# Fitting a minibinder to a basic surface of the ribonuclease P protein

The site on the ribonuclease P protein component posed a problem of mixed chemistry. Arginines and lysines, flexible and costly to strip of water, lay among hydrophobic side chains and a strand with backbone available for hydrogen bonding.

Target sequence: MPATLTKRAEFLAAARGGRAFSRGFVLQGRRRRAEEPGEGVRVGFTCSKKVGNAVARNRAKRRLREIARAVLPEHGRPGWDYVLIGRAGATGSRDFALMTEELSRALGELHGGAS

Starting minibinder, 94 residues: GLLINSDLGIQPFESEEDFKKAAEKYLKKYIIKEVVSARVIFPEDATEEDILEVAEILREQFGVSEEESKLLTGVWQDPETGYYIVRMYLLILQ

Backbone model:
Amino acid sequence: MPATLTKRAEFLAAARGGRAFSRGFVLQGRRRRAEEPGEGVRVGFTCSKKVGNAVARNRAKRRLREIARAVLPEHGRPGWDYVLIGRAGATGSRDFALMTEELSRALGELHGGAS
Amino acid sequence: GLLINSDLGIQPFESEEDFKKAAEKYLKKYIIKEVVSARVIFPEDATEEDILEVAEILREQFGVSEEESKLLTGVWQDPETGYYIVRMYLLILQ
Repeated sequence: MPATLTKRAEFLAAARGGRAFSRGFVLQGRRRRAEEPGEGVRVGFTCSKKVGNAVARNRAKRRLREIARAVLPEHGRPGWDYVLIGRAGATGSRDFALMTEELSRALGELHGGAS
Repeated sequence: GLLINSDLGIQPFESEEDFKKAAEKYLKKYIIKEVVSARVIFPEDATEEDILEVAEILREQFGVSEEESKLLTGVWQDPETGYYIVRMYLLILQ
């Protein structure tokens, strides 16, 4: 399981990186510099303000954690920070299998199709 | 496009040059404290609304925290790569 980002600076750094849009969420990602602390894959979770109240946001974040747990161990790249951003009307309700497939595809797009 | 107030909104642009021109009028009173630039990859069926939603999400991440600061956000397509660029200046009073 990837380590979780918790600091605002980590989220802001990922926001300056690349981004891939999916119907179930938005993926952000950046490669850490070699001298930066931290190992492996790290992931953070947040939501657009439009997602709603705390209950709606927590539901969306829980679903994003589940797809990250399913996908990032195999498809995430060591040395990378990712952020998954919940979208209104989508993240909280979209079919889980579709969101899992979307994350795999979004990671491929973010990395430029490199294998 | 969207326009400028204490939160300067999102402006669709045709180029980086147009974004820089839009910023010039604020540089008499403001300085650029921070620049954010992010590349966005969209599926082929993405709409302009999808692109602007992603730009708005980015603005939310860097949101204006004080009355005397402004966040200028622009979006354009990079002609060399086809990717969309979202760029923000965090402007603070001098």

Every structure and every verdict on binding came from a prediction of the interface, and none from measurement.

At the start, the binder's strand 2 paired with the target backbone at Arg19 and Phe21, while its helix 2 lay against the adjoining surface. Each mutant was made from the best design so far, called the parent, and compared with it. All substitutions were in the binder.

## Strand 4 and helix 2

Tyr83Lys was predicted to bind far better than the starting design. The tyrosine, on strand 4, had made no lasting contact, whereas the lysine lay against target Glu109 and formed a salt bridge with it, the likely source of the gain. Binder Gln61 also acquired a hydrogen bond to target Arg19, though some strand 2 packing lapsed. This mutant became the parent.

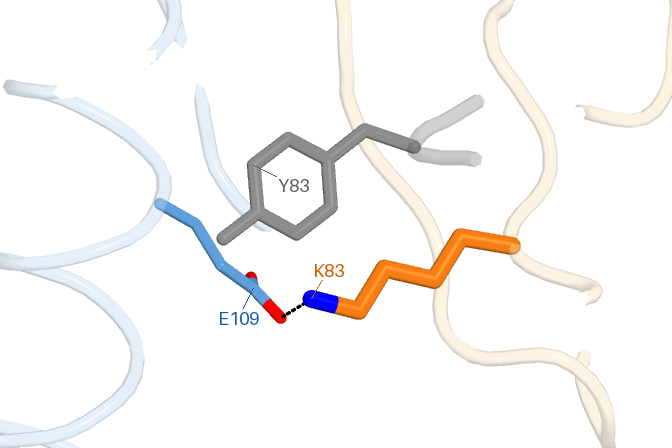
Tyr83Lys with target Glu109, the old binder laid onto the new pose, showing the old side chain in gray, the new in orange and the target in blue. Each close-up shows one of several predicted models, with close polar atoms joined by dashes; the text counts only contacts that most of the models share.

With Glu56Pro + Glu60Met, predicted affinity was far lower. These helix 2 glutamates had engaged target lysines, Glu56 through a salt bridge to Lys50 and Glu60 through packing and a hydrogen bond to the Lys49 backbone. Proline found no partner, and methionine rested on target Ser48. Lost charge or a proline-strained helix could each have been responsible.

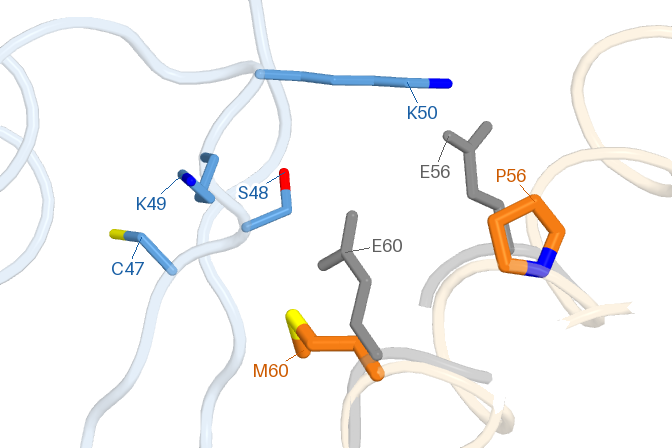
Glu56Pro + Glu60Met beside target Cys47, Ser48, Lys49 and Lys50.

Glu53Asp + Leu58Phe, in the same helix, left predicted affinity about unchanged and was not kept. The aspartate retained the salt bridge to target Arg87 and added one to Lys50, and phenylalanine pressed against target Arg19, which leucine had only grazed. However, binder Arg39 and Ile41 lost their backbone pairing with the target strand, so gains and losses may have cancelled.

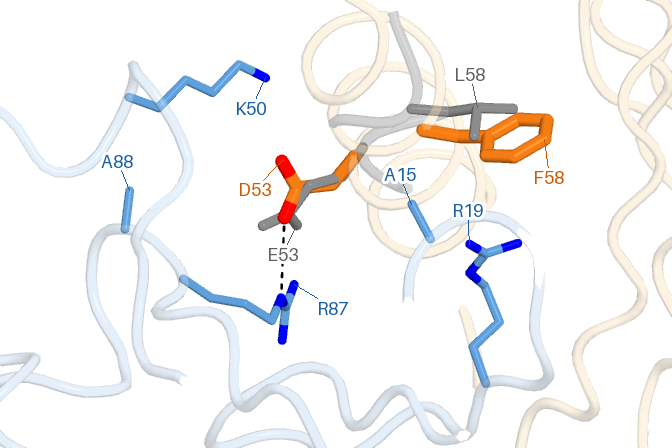
Glu53Asp + Leu58Phe with target Ala15, Arg19, Lys50, Arg87 and Ala88.

Ile57Thr underperformed the parent in silico. From helix 2, isoleucine had reached both Ser48 and Ile85 of the target, while threonine reached only Ile85. The smaller, more polar side chain probably covered this patch less well.

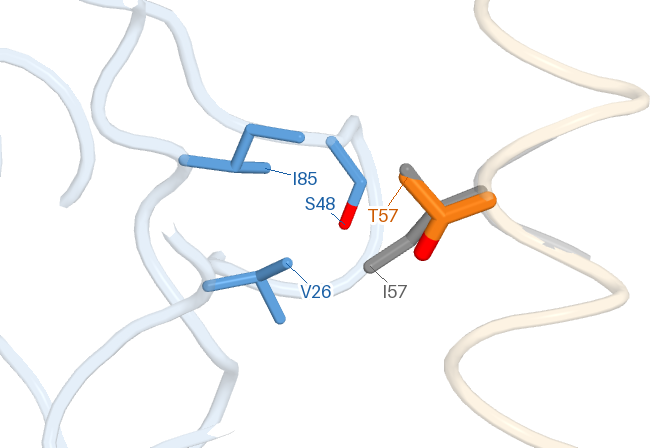
Ile57Thr among target Val26, Ser48 and Ile85.

## Around target Arg19 and Phe21

Ala38Trp, on strand 2, came out far behind in the prediction. Alanine had just brushed target Arg19; tryptophan packed against it and hydrogen-bonded to the backbone of target Ala15. Yet the pairing between the strands disappeared, suggesting that the bulky ring pushed them apart.

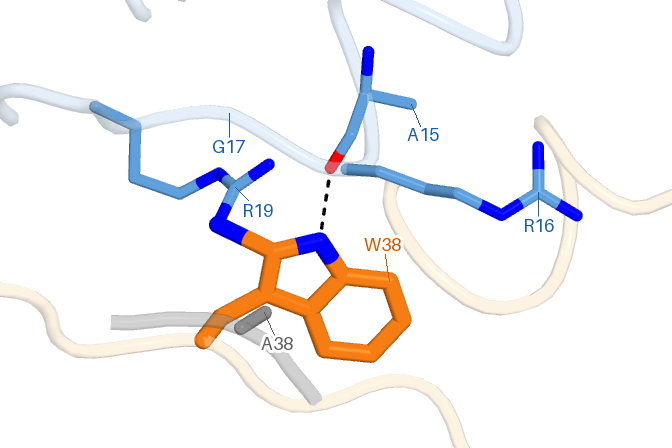
Ala38Trp with target Ala15, Arg16, Gly17 and Arg19.

Ala38Thr increased predicted affinity and was carried forward. Threonine turned alanine's glancing contact with target Arg19 into packing and a hydrogen bond, and also bonded to the backbone of target Gly17. The strands stayed paired. A compact, strand-favoring residue with a hydroxyl seemed to suit the space.

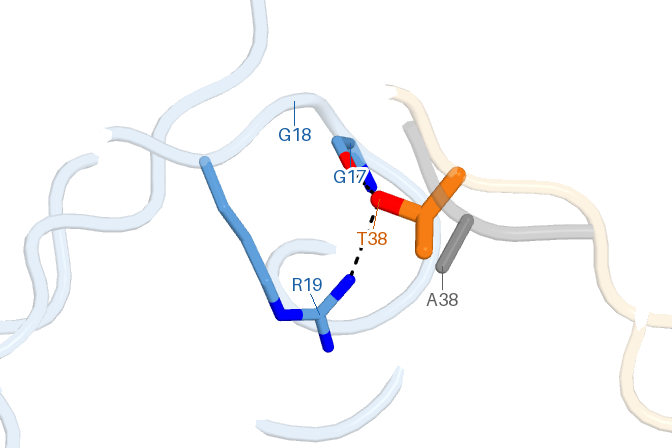
Ala38Thr with target Gly17, Gly18 and Arg19.

Asp50Glu was predicted to bind far worse than this new parent. Both helix 2 side chains lay against target Phe21, but only aspartate formed a salt bridge with target Arg23. Several other contacts went too, including that of binder Glu34 with target Arg16. Since the charge was the same, the extra methylene presumably misplaced the carboxylate.

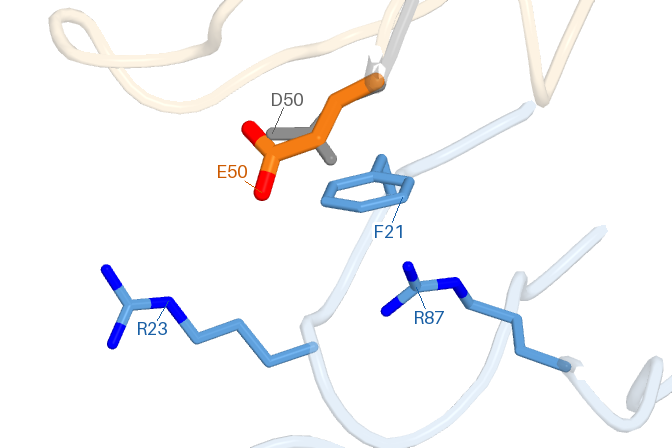
Asp50Glu near target Phe21, Arg23 and Arg87.

Predicted affinity decreased sharply with Phe42Gln. The phenylalanine, on strand 2, had packed against target Phe21, and the mutant could not be placed reliably on the target. Its contacts were therefore unknown, but the result suggested that the aromatic pair anchored the interface.

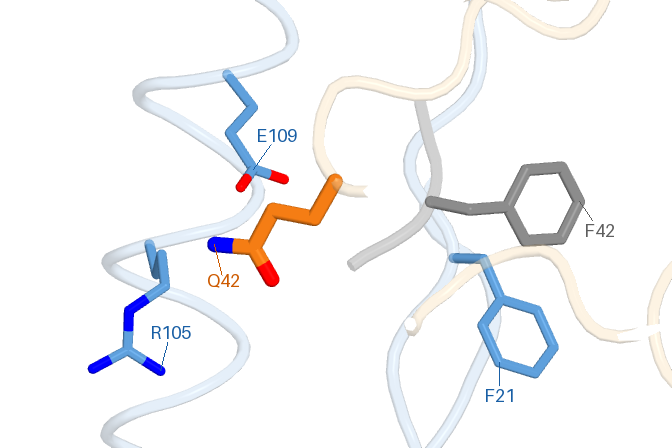
Phe42Gln, laid onto the earlier design's pose, with target Phe21, Arg105 and Glu109.

## Around target Ala15 and Arg16

Ala46Arg + Phe62Gln underperformed by a wide margin in silico, again without a trustworthy binding geometry. Binder Ala46, in a loop, had skimmed target Arg23, while Phe62 on helix 2 had covered target Leu12, Ala15 and Arg16. Losing that hydrophobic cover was a plausible cause, as was bringing two arginines together, and the double mutant could not distinguish them.

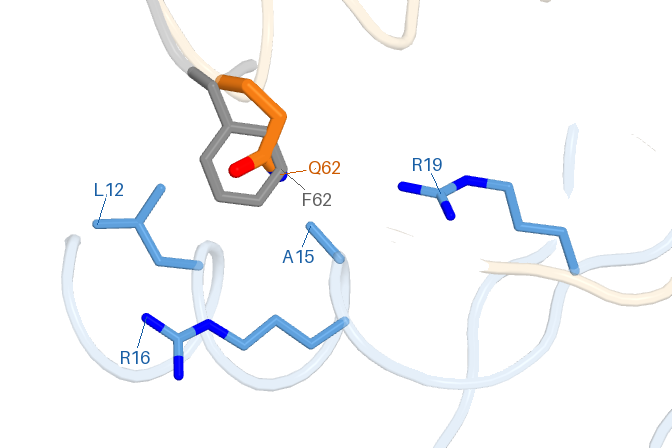
Phe62Gln with target Leu12, Ala15, Arg16 and Arg19.

Glu34Arg came out level with the parent in the prediction. This strand 2 substitution replaced a salt bridge to target Arg16 with a nearby like charge. Perhaps the original pair was well solvated and contributed little. The parent kept its glutamate.

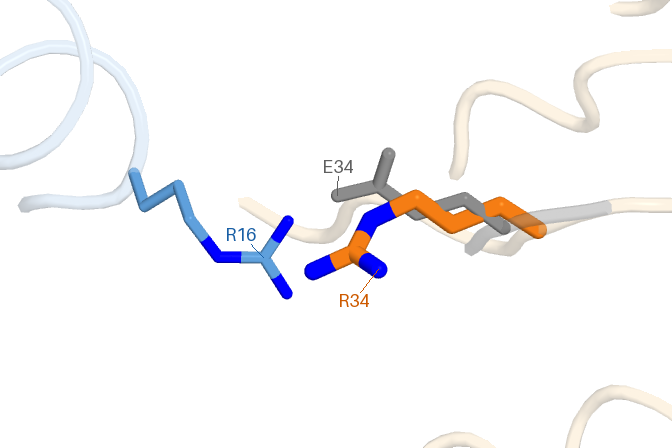
Glu34Arg beside target Arg16.

For Val36Pro + Gln61Glu, predicted affinity was much the same, and neither substitution was retained. On strand 2, proline made only marginal contact with target Arg16, as valine had. On helix 2, glutamate preserved the packing against target Ala15 and the hydrogen bond to Gln28, while the bond to target Arg19 became a salt bridge. The cost of desolvating the charge may have offset that attraction.

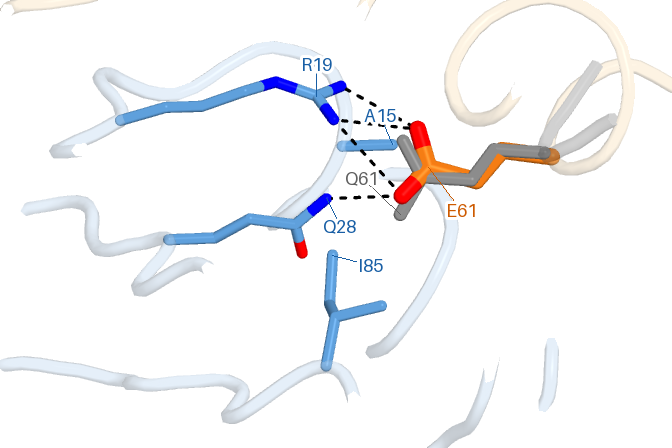
Gln61Glu with target Ala15, Arg19, Gln28 and Ile85.

## The paired strands and the adjacent helix

Ser37Asn made no appreciable difference to predicted affinity and was set aside. Either residue at this strand 2 position scarcely reached target Arg16, so there was apparently little to gain or lose.

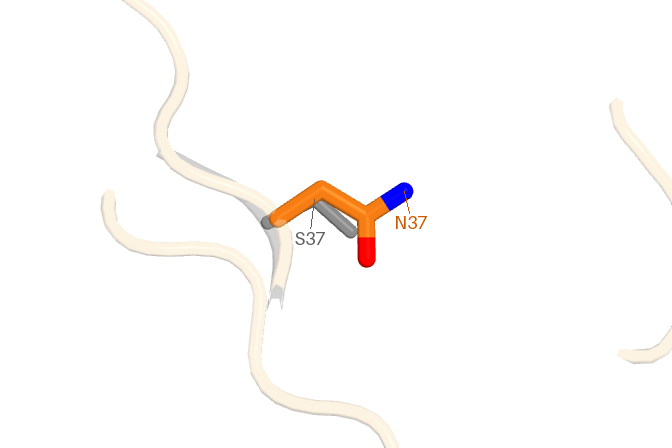
Ser37Asn, with no target residue close enough to draw.

Arg39Lys was predicted to bind about as well as the parent, which stayed in place. This strand 2 position held target Arg19 through its main chain, and lysine offered the same backbone hydrogen bond while conserving the charge.

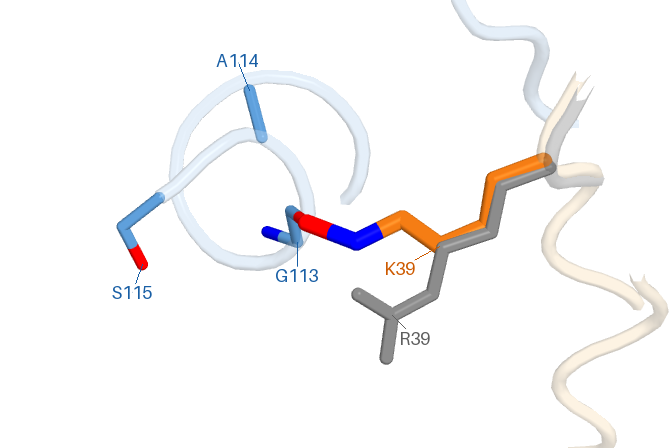
Arg39Lys with target Gly113, Ala114 and Ser115.

Thr38Gln + Val40Gln gave far lower predicted affinity. Binder Gln38 bonded to the target backbone at Ala15 and Gly17 but lacked threonine's hydrogen bond to Arg19, and position 40 shifted its packing from target Arg19 to Phe21. Despite new contacts from helix 2, the strand pairing was lost. One or both longer side chains probably crowded the seam.

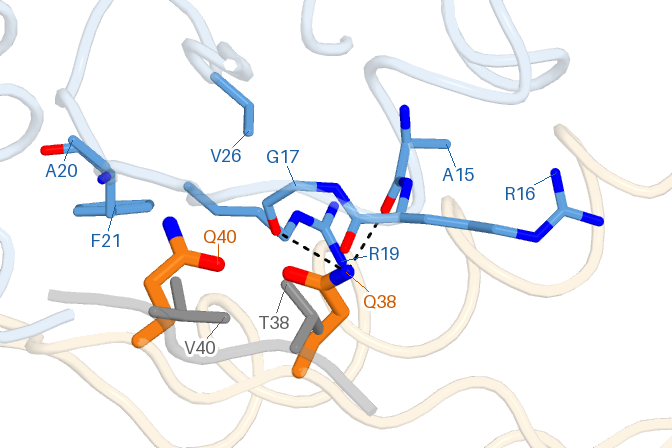
Thr38Gln + Val40Gln amid target residues including Ala15, Gly17, Arg19 and Phe21.

Glu53Trp came out behind in the prediction. It traded the salt bridge from helix 2 to target Arg87 for packing against target Phe21, Phe25, Val26 and Arg87. Meanwhile, strand 2 lost its hydrogen bonds to the target backbone at Gly17 and Arg19. The broader contact apparently did not repay those polar losses.

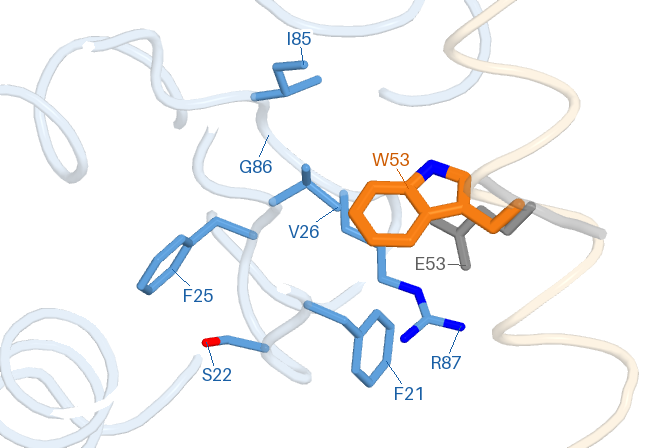
Glu53Trp amid target residues including Phe21, Phe25, Val26 and Arg87.

## The rim and the scaffold behind it

Ser6Pro + Tyr26Glu outperformed the parent in silico and replaced it. Neither position, one in a loop and the other in helix 1, touched the target consistently before or after, so the contacts did not explain the gain. A stiffer loop or a more negative binder might have helped, but neither substitution was tested alone.

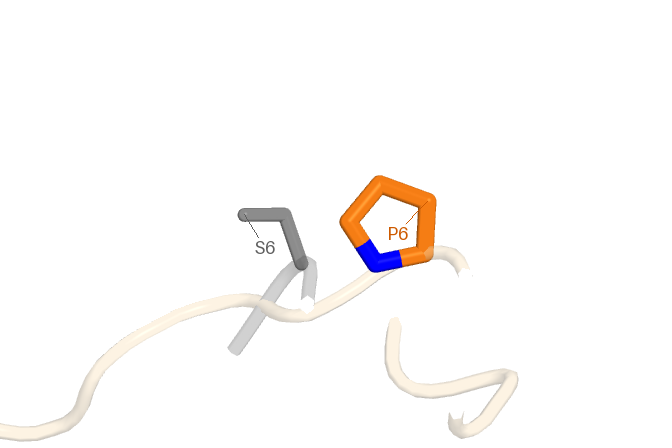
Ser6Pro, with no target residue within drawing range.

Ser37Asn, repeated on this parent, again left predicted affinity about where it was. Asparagine, like serine, only grazed target Arg16. Binder Ile41 picked up packing against target Ala20 without evident benefit, and the serine stayed.

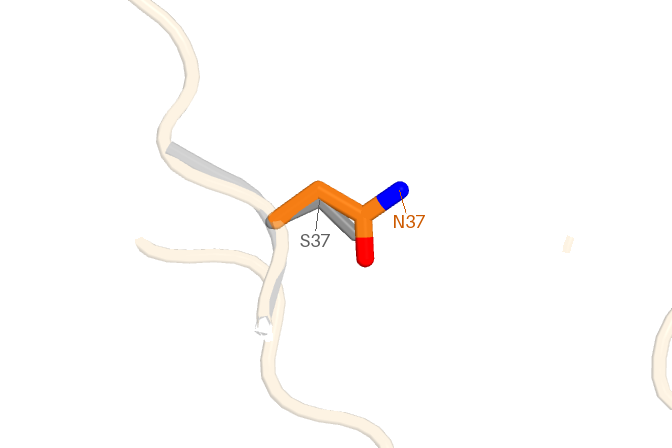
Ser37Asn in close-up, with no target residue near enough to appear.

Leu27Ile performed on a par with the parent in silico and was not adopted. Neither isomer at this helix 1 position engaged the target, and the fold presumably accommodated both.

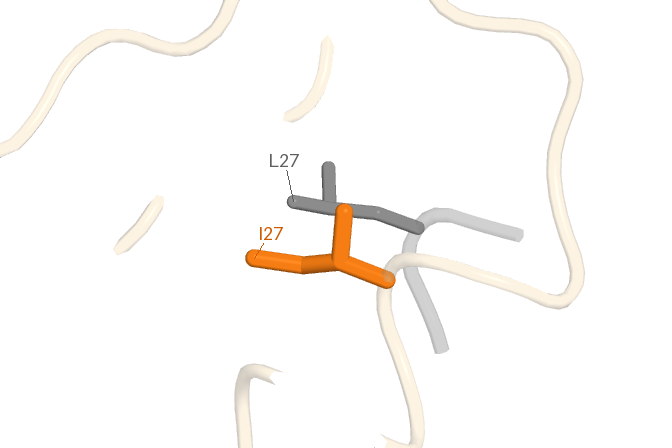
Leu27Ile, with no target residue close enough to show.

## The interface as a whole

The best design carried Ser6Pro + Tyr26Glu + Ala38Thr + Tyr83Lys. It was predicted to bind far better than the start, with a confidently modelled interface.

Its sequence: GLLINPDLGIQPFESEEDFKKAAEKELKKYIIKEVVSTRVIFPEDATEEDILEVAEILREQFGVSEEESKLLTGVWQDPETGKYIVRMYLLILQ

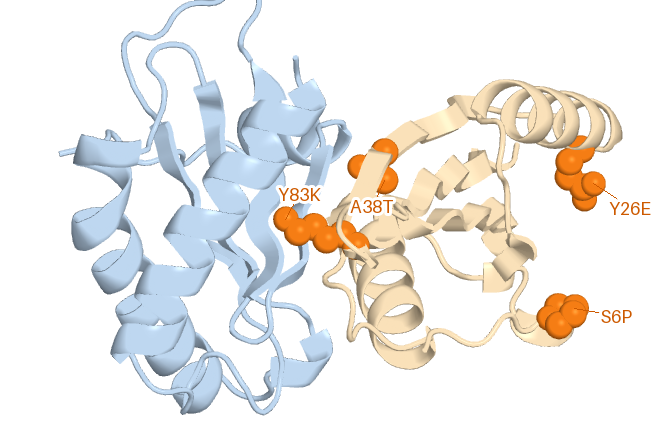
The final complex, with the target pale blue, the binder pale orange and side chains that differ from the start as orange spheres.

The predictions favored a binder whose backbone at positions 39 and 41 paired with target Arg19 and Phe21, with a compact threonine at 38 alongside. Hydrophobic contact came from binder Phe42 against target Phe21, binder Ile57 against target Ser48 and Ile85, and binder Phe62 against the target helix, though the last was never tested alone.

They also favored well-placed charges: lysine at binder position 83 for target Glu109, the short aspartate at 50 for target Arg23, an acid at 53 for target Arg87, and probably glutamates at 56 and 60 for the target lysines. Binder positions 34 and 37 tolerated the changes tried.

The things to avoid were bulky or long side chains at the strand seam, polar replacements for the hydrophobic contacts, and probably proline within helix 2. Added contacts never raised predicted affinity when they came at the expense of the strand pairing.